The target was release factor glutamine methyltransferase from Pseudomonadota, an enzyme that methylates a conserved glutamine in the proteins that terminate translation. Its site combined a largely hydrophobic, helical patch with a more polar stretch of strand, loop and helix bearing serines and glutamates.

Target sequence: MKRINRVNIQQALHHANEQLGTSSPSPLLDAQILLSFVLHCNSAHLIAWPDKTLNEEQLSRYLLLVKQRNRGHPVAHLTGTKEFWSLDFFVDNSTLIPRPETETLIEFTLDNFSENKRLKLLDMGTGSGAIAISIASERAEWEIIACDISEQALVLANKNSLFHQTKNISLINSDWFSNIKDNNFDIIISNPPYIETDDPHLSQGDVRFEPASALTAGETGMDDIEQLCSQAKGYLTKGGTLIIEHGYNQKQKVFDCFTKNSFEKIEQKQDLSGHVRMTVGKRKL

The starting design was a 66-residue minibinder that met this site with two helices: MSKEKRLHKIAVIARAIKRVQNKLVNLVLELKFSGDKEDAEIAAELFEVYKELEKAKKFLESLLEQ

A model of the two together, with the target as the first chain:
Amino acid sequence: MKRINRVNIQQALHHANEQLGTSSPSPLLDAQILLSFVLHCNSAHLIAWPDKTLNEEQLSRYLLLVKQRNRGHPVAHLTGTKEFWSLDFFVDNSTLIPRPETETLIEFTLDNFSENKRLKLLDMGTGSGAIAISIASERAEWEIIACDISEQALVLANKNSLFHQTKNISLINSDWFSNIKDNNFDIIISNPPYIETDDPHLSQGDVRFEPASALTAGETGMDDIEQLCSQAKGYLTKGGTLIIEHGYNQKQKVFDCFTKNSFEKIEQKQDLSGHVRMTVGKRKL
Amino acid sequence: MSKEKRLHKIAVIARAIKRVQNKLVNLVLELKFSGDKEDAEIAAELFEVYKELEKAKKFLESLLEQ
Repeated sequence: MKRINRVNIQQALHHANEQLGTSSPSPLLDAQILLSFVLHCNSAHLIAWPDKTLNEEQLSRYLLLVKQRNRGHPVAHLTGTKEFWSLDFFVDNSTLIPRPETETLIEFTLDNFSENKRLKLLDMGTGSGAIAISIASERAEWEIIACDISEQALVLANKNSLFHQTKNISLINSDWFSNIKDNNFDIIISNPPYIETDDPHLSQGDVRFEPASALTAGETGMDDIEQLCSQAKGYLTKGGTLIIEHGYNQKQKVFDCFTKNSFEKIEQKQDLSGHVRMTVGKRKL
Repeated sequence: MSKEKRLHKIAVIARAIKRVQNKLVNLVLELKFSGDKEDAEIAAELFEVYKELEKAKKFLESLLEQ
């Protein structure tokens, strides 16, 4: 009798895709991540075995996760991990969940700085370690310092660094540059908070479950970017590079901030959606 | 080239294949759920591409175990 009510993988994906259609910008992606998590498999398994049934415990756990997602809980908090740069990062509510657009910073860095040199990089506000660890996994010979003001973030970043076996990262507790002793960085890179304090999107969607200190930077959203621009030059080598992610609506303000602080060869790069997301500048020779 | 540097470069290539595979899987699932018969046929073809990439990735990974 109950055997005809068994749910298979295809049915489970279809159910969540429908349930999440109004609460998620990516219902099918969410469904596959949650189901893969419950089944301890990858997405290719879901494609290869659509008729395989879930046992009662798996179905119950999956339906609970879908319900929690429908209430707005971030998928990455429900699974405890986020994929970034094809690496799995442990995440929790103490840090920002790594964003796809932030991969643009990794891509630029790897395209413009040769693995044949031993460079020194500073990741400011490392959070879960997403930027630092992704770069370290590609540049084992570089020296990487990753810092955050939050001790909880550094515990998480350390867990991720150990998990990915990156051996070239040092973690430092610092309020921006306050505890940074080196002054010879080739690259300073940051995804700082840049949202305005009163932005109405802060009460919507997934960001409600992330720390406000990882999201907001004062009334205009520029406080942390301005601090980075004003201080970074003292920590870069001559010809060293500052790389900052920012909001698409901050293109001109960030450009002006780089110019005001005498950075040269200022470039602005788009993410895959065509929005300007990062600004790059070089310290004068 | 040192053995350590060679193994690192091979590992980097294997991870790049994984990034391509992740994009393929997402597209395969999207096409399977579109409700279009032609999309479903294309999804099956793309999954064959995924499987060929998996063979290549596993070969590269086997070099890391030596």

Each candidate was made by mutating the best design so far and was then compared with it. All structures and outcomes were computational predictions, and none was confirmed by experiment.

The first candidate carried p.Tyr50Gln in the binder's second helix, where the tyrosine had rested against target Ala44. Predicted binding was reduced, and the starting design was retained. The variant could not be placed reliably on the target, so its contacts were unknown. A flexible, polar glutamine probably covered the alanine's methyl group less well than a broad aromatic ring.

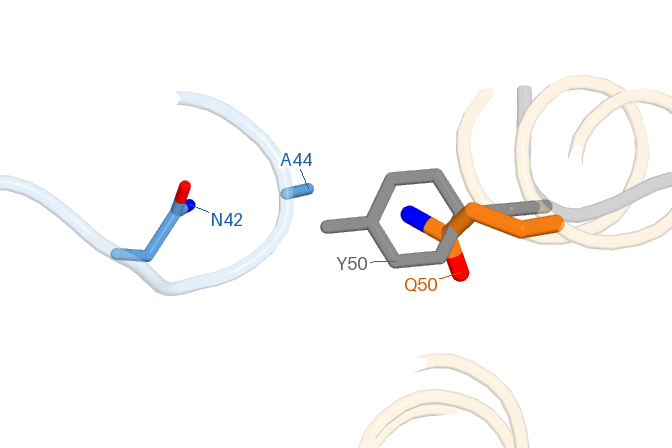
The p.Tyr50Gln mutation is shown beside target Asn42 and Ala44, with the old side chain in gray, the new one in orange and target residues in blue. Dashes in these pictures mark polar contacts in a single prediction; the discussion ignores those that don't recur across predictions.

Candidate 2 combined p.Lys18Leu and p.Val25Tyr in the first helix. Binder Lys18 had only grazed target Ser86, whereas Val25 had packed against target Ser43 and Ile47. The modelled interface deteriorated sharply, and the pair was discarded. No dependable pose emerged. Tyrosine may have been too bulky for the space that valine occupied, although its effect could not be separated from the loss of the lysine.

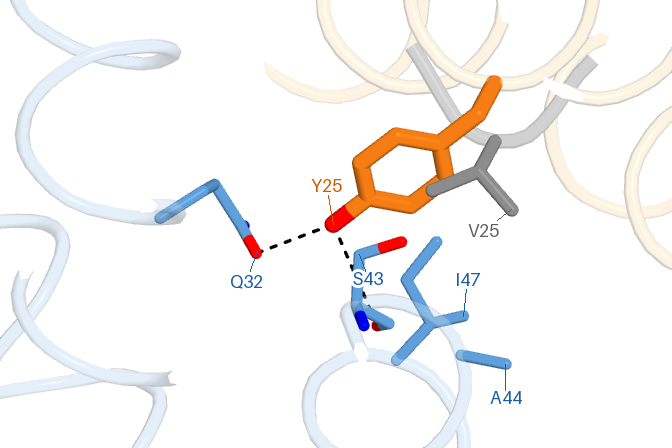
The p.Val25Tyr mutation is shown with target Gln32, Ser43, Ala44 and Ile47.

In candidate 3, p.Phe47Tyr accompanied p.Tyr50Val. Binder Phe47 had lain across target Ala44, Ile47 and Ala48, sharing Ala44 with binder Tyr50. Together the mutations reduced predicted binding, and neither was kept. The binder's position became uncertain. Adding a hydroxyl over a nonpolar surface and removing the neighbouring ring were both plausible costs.

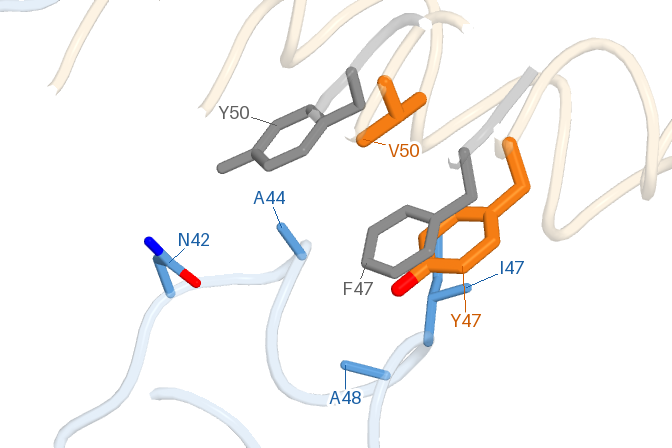
The p.Phe47Tyr and p.Tyr50Val mutations appear with target Asn42, Ala44, Ile47 and Ala48.

Candidate 4 introduced p.Arg19Val and p.Phe47Arg. Binder Arg19 had packed against target Trp85 and Ser86, hydrogen-bonded through its backbone to Ser86, and formed a salt bridge with target Glu138. Binder Phe47 had covered the nonpolar surface around target Ile47. Predicted binding was greatly reduced, and the candidate, which lacked a reliable pose, was dropped. It probably suffered at both ends of the site, losing a charge pair at one and placing a charge against hydrophobic side chains at the other.

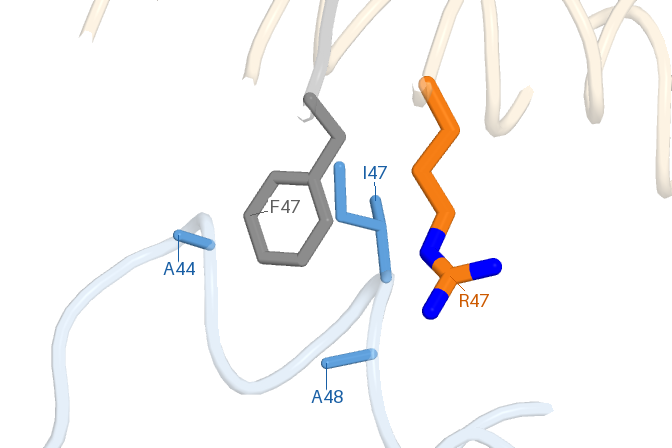
The p.Phe47Arg mutation is drawn beside target Ala44, Ile47 and Ala48.

Candidate 5 paired p.Lys9His with p.Val12Ile. Binder Lys9 had made a salt bridge with target Glu115, and Val12 had leaned on target Glu138. Predicted binding was essentially unchanged, so the starting design stayed in place. The histidine hydrogen-bonded to and packed against Glu115, while the isoleucine kept the contact with Glu138. Each replacement preserved its partner, which probably explained the tolerance.

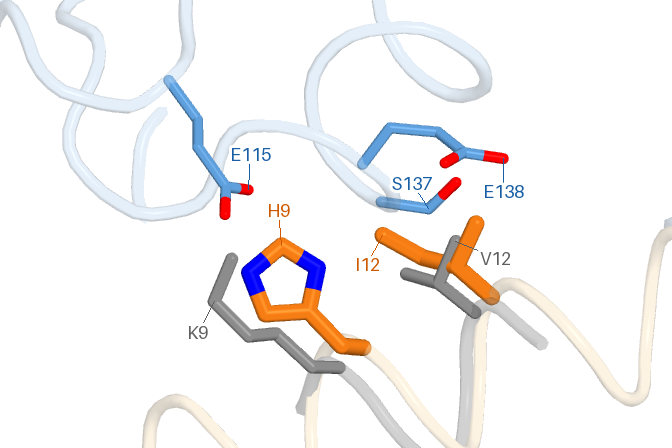
The p.Lys9His and p.Val12Ile mutations are shown with target Glu115, Ser137 and Glu138.

In candidate 6, p.Phe47Val alone replaced the binder ring that had covered target Ala44, Ile47 and Ala48. The modelled interface deteriorated, and the mutation was rejected. No trustworthy pose was available to inspect, but the result suggested that hydrophobicity was not enough here, since a short, branched valine would reach less of the target helix than phenylalanine.

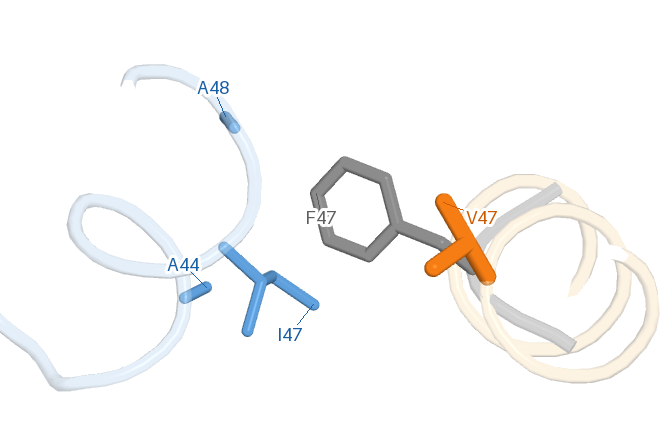
The p.Phe47Val mutation appears beside target Ala44, Ile47 and Ala48.

Candidate 7 carried p.Arg19Tyr and p.Tyr50Leu, exchanging the binder arginine that had engaged target Trp85, Ser86 and Glu138 and the tyrosine that had met target Ala44. A large reduction in predicted binding followed, and both were set aside. The arrangement of the complex was unresolved. Tyrosine could not reproduce the arginine's salt bridge, a likely cost, but the leucine may also have contributed.

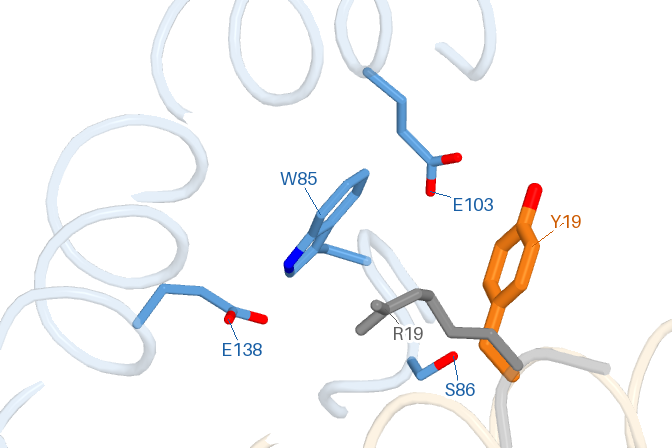
The p.Arg19Tyr mutation is shown with target Trp85, Ser86, Glu103 and Glu138, with the variant laid onto the earlier design's pose.

Candidate 8 joined p.Leu29Glu to p.Phe47Ala. Binder Leu29 had nestled among target Leu28, Gln32 and Ile47, and binder Phe47 had also contacted that isoleucine and the nearby alanines. The modelled interface deteriorated severely, leaving no credible pose, and the pair was not retained. Burying a carboxylate is costly, and alanine offers little surface for packing, so both hydrophobic contacts were probably compromised.

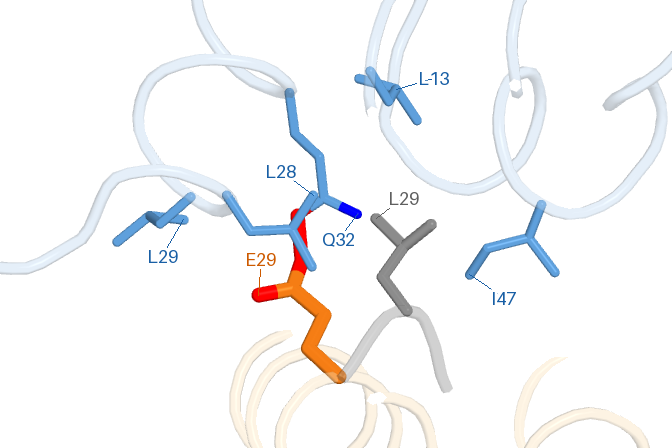
The p.Leu29Glu mutation is drawn with target Leu13, Leu28, Leu29, Gln32 and Ile47.

The sole mutation in candidate 9 was p.Tyr50Ile, at the binder position facing target Ala44. Predicted binding was reduced, and the tyrosine was kept. New contacts could not be assigned with confidence. Because nonpolar isoleucine fell short just as polar glutamine had, the size or flat shape of the ring seemed to matter.

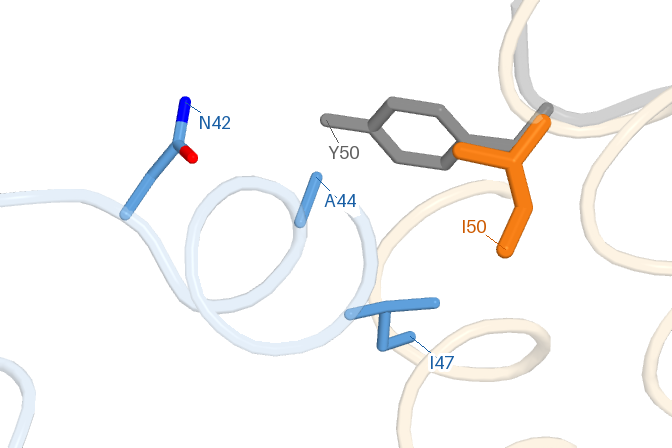
The p.Tyr50Ile mutation is shown beside target Asn42, Ala44 and Ile47.

Candidate 10 combined p.Arg15Gln with p.Tyr50Val. Binder Arg15 had packed against target Ser137 and hydrogen-bonded to its backbone, while Tyr50 had covered target Ala44. The modelled interface deteriorated, and the candidate was discarded without a well-defined pose. Given the earlier results, losing the tyrosine could have accounted for this, which left the glutamine's own effect open.

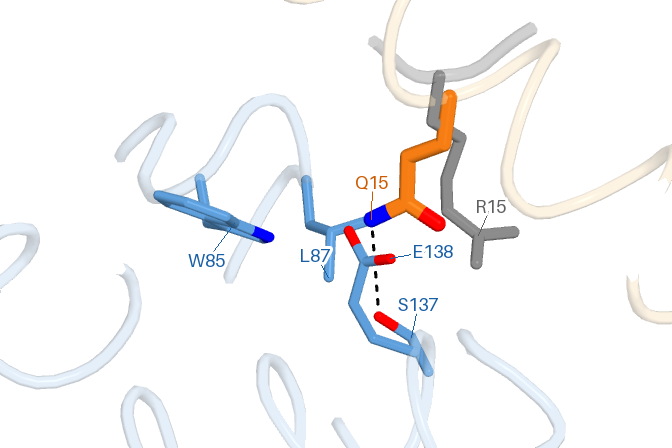
The p.Arg15Gln mutation appears with target Trp85, Leu87, Ser137 and Glu138.

Candidate 11 contained p.His8Asp and p.Tyr50Asp. Binder His8 had lain against target Glu138 and hydrogen-bonded to its backbone, and Tyr50 had touched target Ala44. Predicted binding was reduced, so the starting design remained the best design so far. The variant's placement was unreliable. One aspartate may have been repelled by Glu138, while the other substituted a charge for aromatic packing.

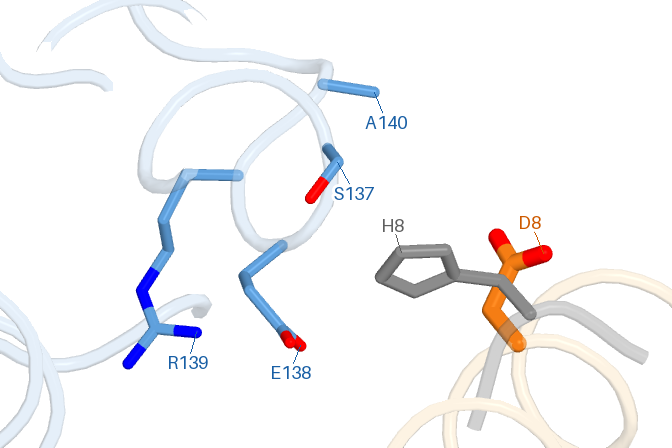
The p.His8Asp mutation is drawn beside target Ser137, Glu138, Arg139 and Ala140.

Candidate 12 introduced p.Asn22Ile and p.Leu29Phe. Binder Asn22 had hydrogen-bonded to target Glu83, and binder Leu29 had sat among target Leu28, Gln32 and Ile47. Predicted binding was greatly improved, and this became the best design so far. Ile22 packed against target Glu83 and Ser86. Phe29 kept the leucine's partners and also reached target Leu13, Ser43 and Leu46, although binder Arg19 lost its backbone hydrogen bond to target Ser86. The ring appeared to fill a hydrophobic hollow that leucine had only partly occupied, but neither mutation was tested alone, so the gain belonged to the pair.

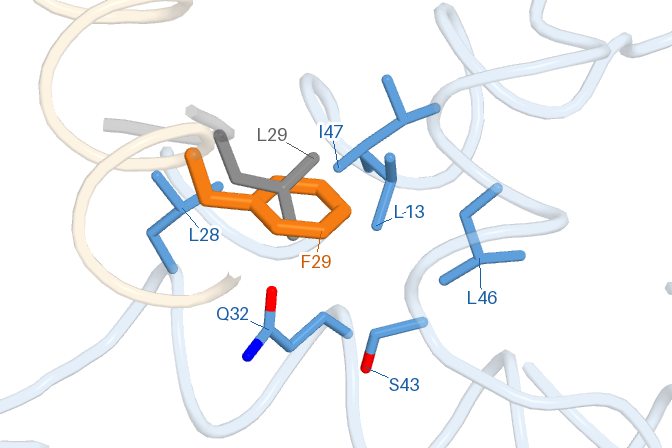
The p.Leu29Phe mutation is shown among target Leu13, Leu28, Gln32, Ser43, Leu46 and Ile47.

Candidate 13 added p.Phe29Met and p.Phe33Ile to that design. Binder Phe29 had occupied the hollow just described, and Phe33 had rested on target Leu13 and Leu28. The modelled interface deteriorated, and both phenylalanines were retained. Met29 no longer reached target Ser43 or Leu46, and Ile33 held only Leu28, while binder Lys32 gained a contact with target Ile47. The smaller, nonaromatic side chains probably covered the patch less completely.

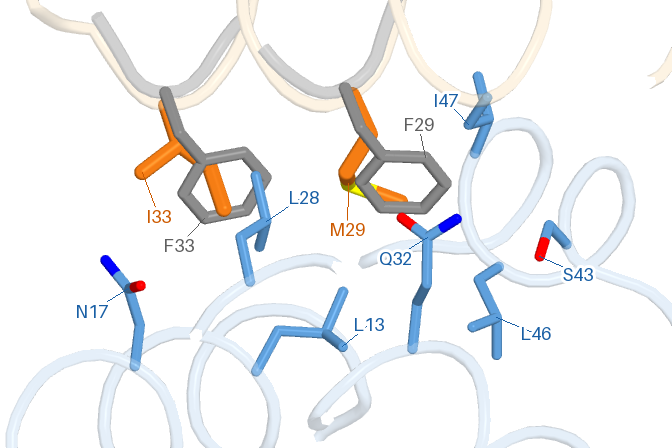
The p.Phe29Met and p.Phe33Ile mutations appear with target Leu13, Asn17, Leu28, Gln32, Ser43, Leu46 and Ile47.

In candidate 14, p.Asn26Arg came with p.Lys32Arg. Binder Asn26 had hydrogen-bonded to target Gln32, and binder Lys32 had only brushed target Ile47. Predicted binding stayed about level, and the mutations were not carried forward. Arg26 packed against target Leu29 in place of the former hydrogen bond, while Arg32 lay against target Ile47 and hydrogen-bonded to its backbone. Gains and losses may have cancelled, or these contacts may have counted for little.

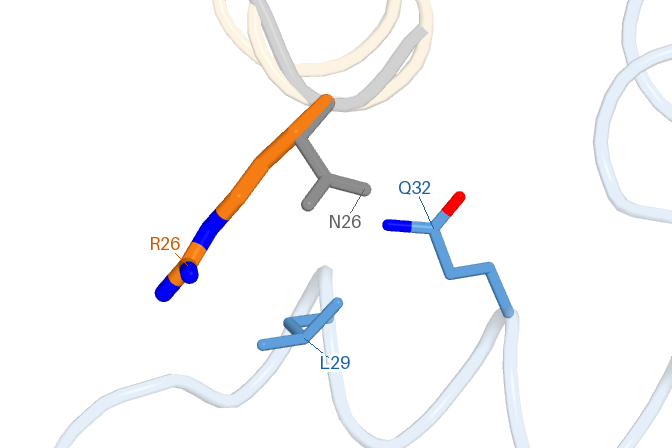
The p.Asn26Arg mutation is drawn with target Leu29 and Gln32.

Candidate 15 carried p.Glu30Pro, at a binder position in only marginal contact with target Leu28. The modelled interface improved, and the mutation was adopted. Proline was equally peripheral, but binder Phe33 gained contacts with target Gln10 and Pro50. Meanwhile, binder Val25 and Phe29 lost contact with target Ser43, and Asn26 lost its hydrogen bond to target Gln32. The proline's own contacts did not explain the gain. Because proline tends to bend helices, it may have shifted the way Phe33 met the target.

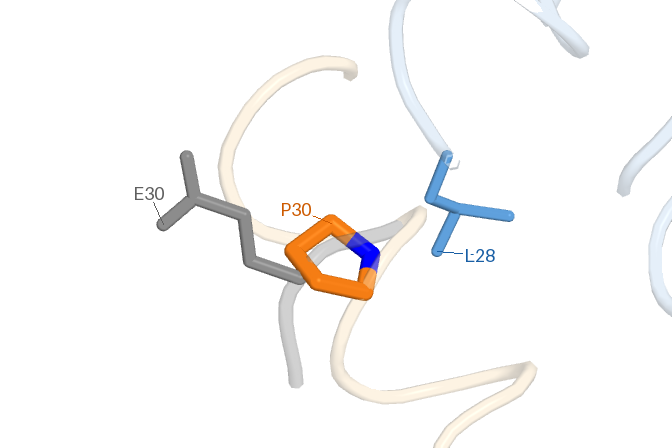
The p.Glu30Pro mutation is shown beside target Leu28.

Candidate 16 combined p.Arg15Gln and p.Asn26Gly. Binder Arg15 had still packed against target Ser137 and bonded to its backbone, whereas Asn26 by then only skimmed target Leu29 and Gln32. Predicted binding was improved, and both mutations were kept. Gln15 packed against target Ser86 and hydrogen-bonded to its backbone and side chain. Gly26 made no persistent contact, and binder Phe29 regained target Ser43. The glutamine's amide may have suited the serine loop, and glycine may have let the helix settle closer, but their shares were unknown. The result fitted the idea that p.Tyr50Val had been the liability in candidate 10.

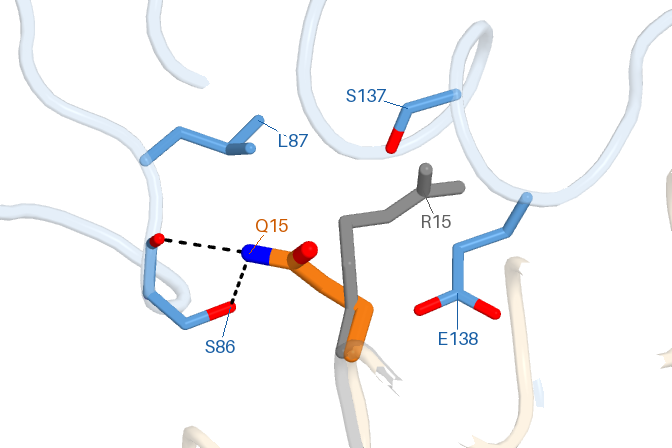
The p.Arg15Gln mutation is drawn with target Ser86, Leu87, Ser137 and Glu138.

Candidate 17 carried p.Arg19Leu and p.Phe47Leu. Binder Arg19 had contacted target Trp85 and Ser86 and paired with Glu138, while Phe47 had spanned target Ala44, Ile47 and Ala48. Predicted binding was sharply reduced, and the candidate was rejected. No reliable pose was obtained. Leucine supplied neither the arginine's charge nor the phenylalanine's broad face, and either loss could have contributed.

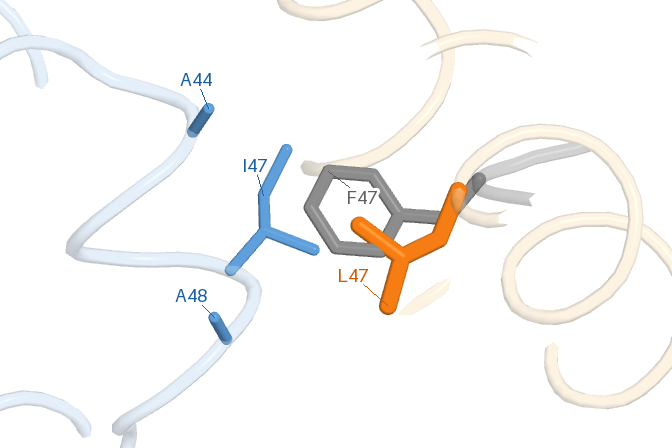
The p.Phe47Leu mutation is shown with target Ala44, Ile47 and Ala48, with the variant superimposed on the earlier design's pose.

The best design overall was candidate 16, which carried p.Arg15Gln, p.Asn22Ile, p.Asn26Gly, p.Leu29Phe and p.Glu30Pro. Its interface was modelled with confidence, and its predicted binding was greatly improved over the start.

Final sequence: MSKEKRLHKIAVIAQAIKRVQIKLVGLVFPLKFSGDKEDAEIAAELFEVYKELEKAKKFLESLLEQ

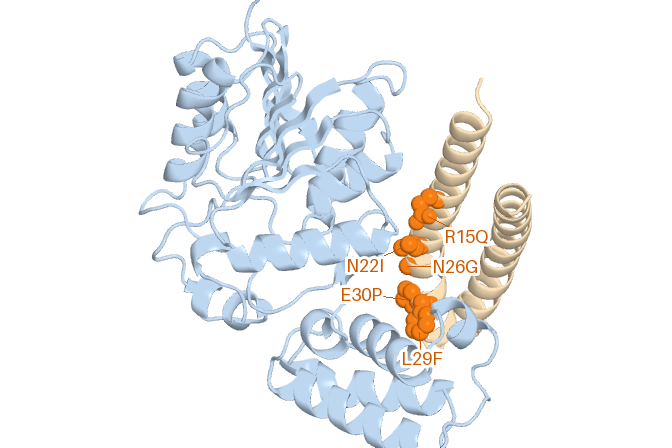
The whole final complex is shown with the target in pale blue, the binder in pale orange and the side chains that differ from the start as orange spheres.

Overall, the predictions favored aromatic coverage of the target's hydrophobic patch. Binder Phe29 sat among target Leu13, Leu28, Gln32, Ser43, Leu46 and Ile47, while Phe33 met target Gln10, Leu13, Ile47 and Pro50. From the second helix, Phe47 and Tyr50 covered the surface around target Ala44, and single mutations supported keeping each ring. Proline was preferred to glutamate at binder position 30, and in its presence position 26 needed no side chain.

On the polar side, the favored binder offered Arg19 to target Trp85 and Glu138, a hydrogen-bonding Gln15 to target Ser86, and a nonpolar Ile22 to target Glu83 and Ser86, although these positions were only ever changed alongside others. Binder positions 9 and 12 tolerated replacements that kept their partners. The predictions argued against smaller or nonaromatic residues at binder positions 47 and 50. Less directly, through paired mutations, they also disfavored removing Arg19, placing a bulky ring at position 25, giving up the rings at 29 and 33, and introducing charge at 29 or 47.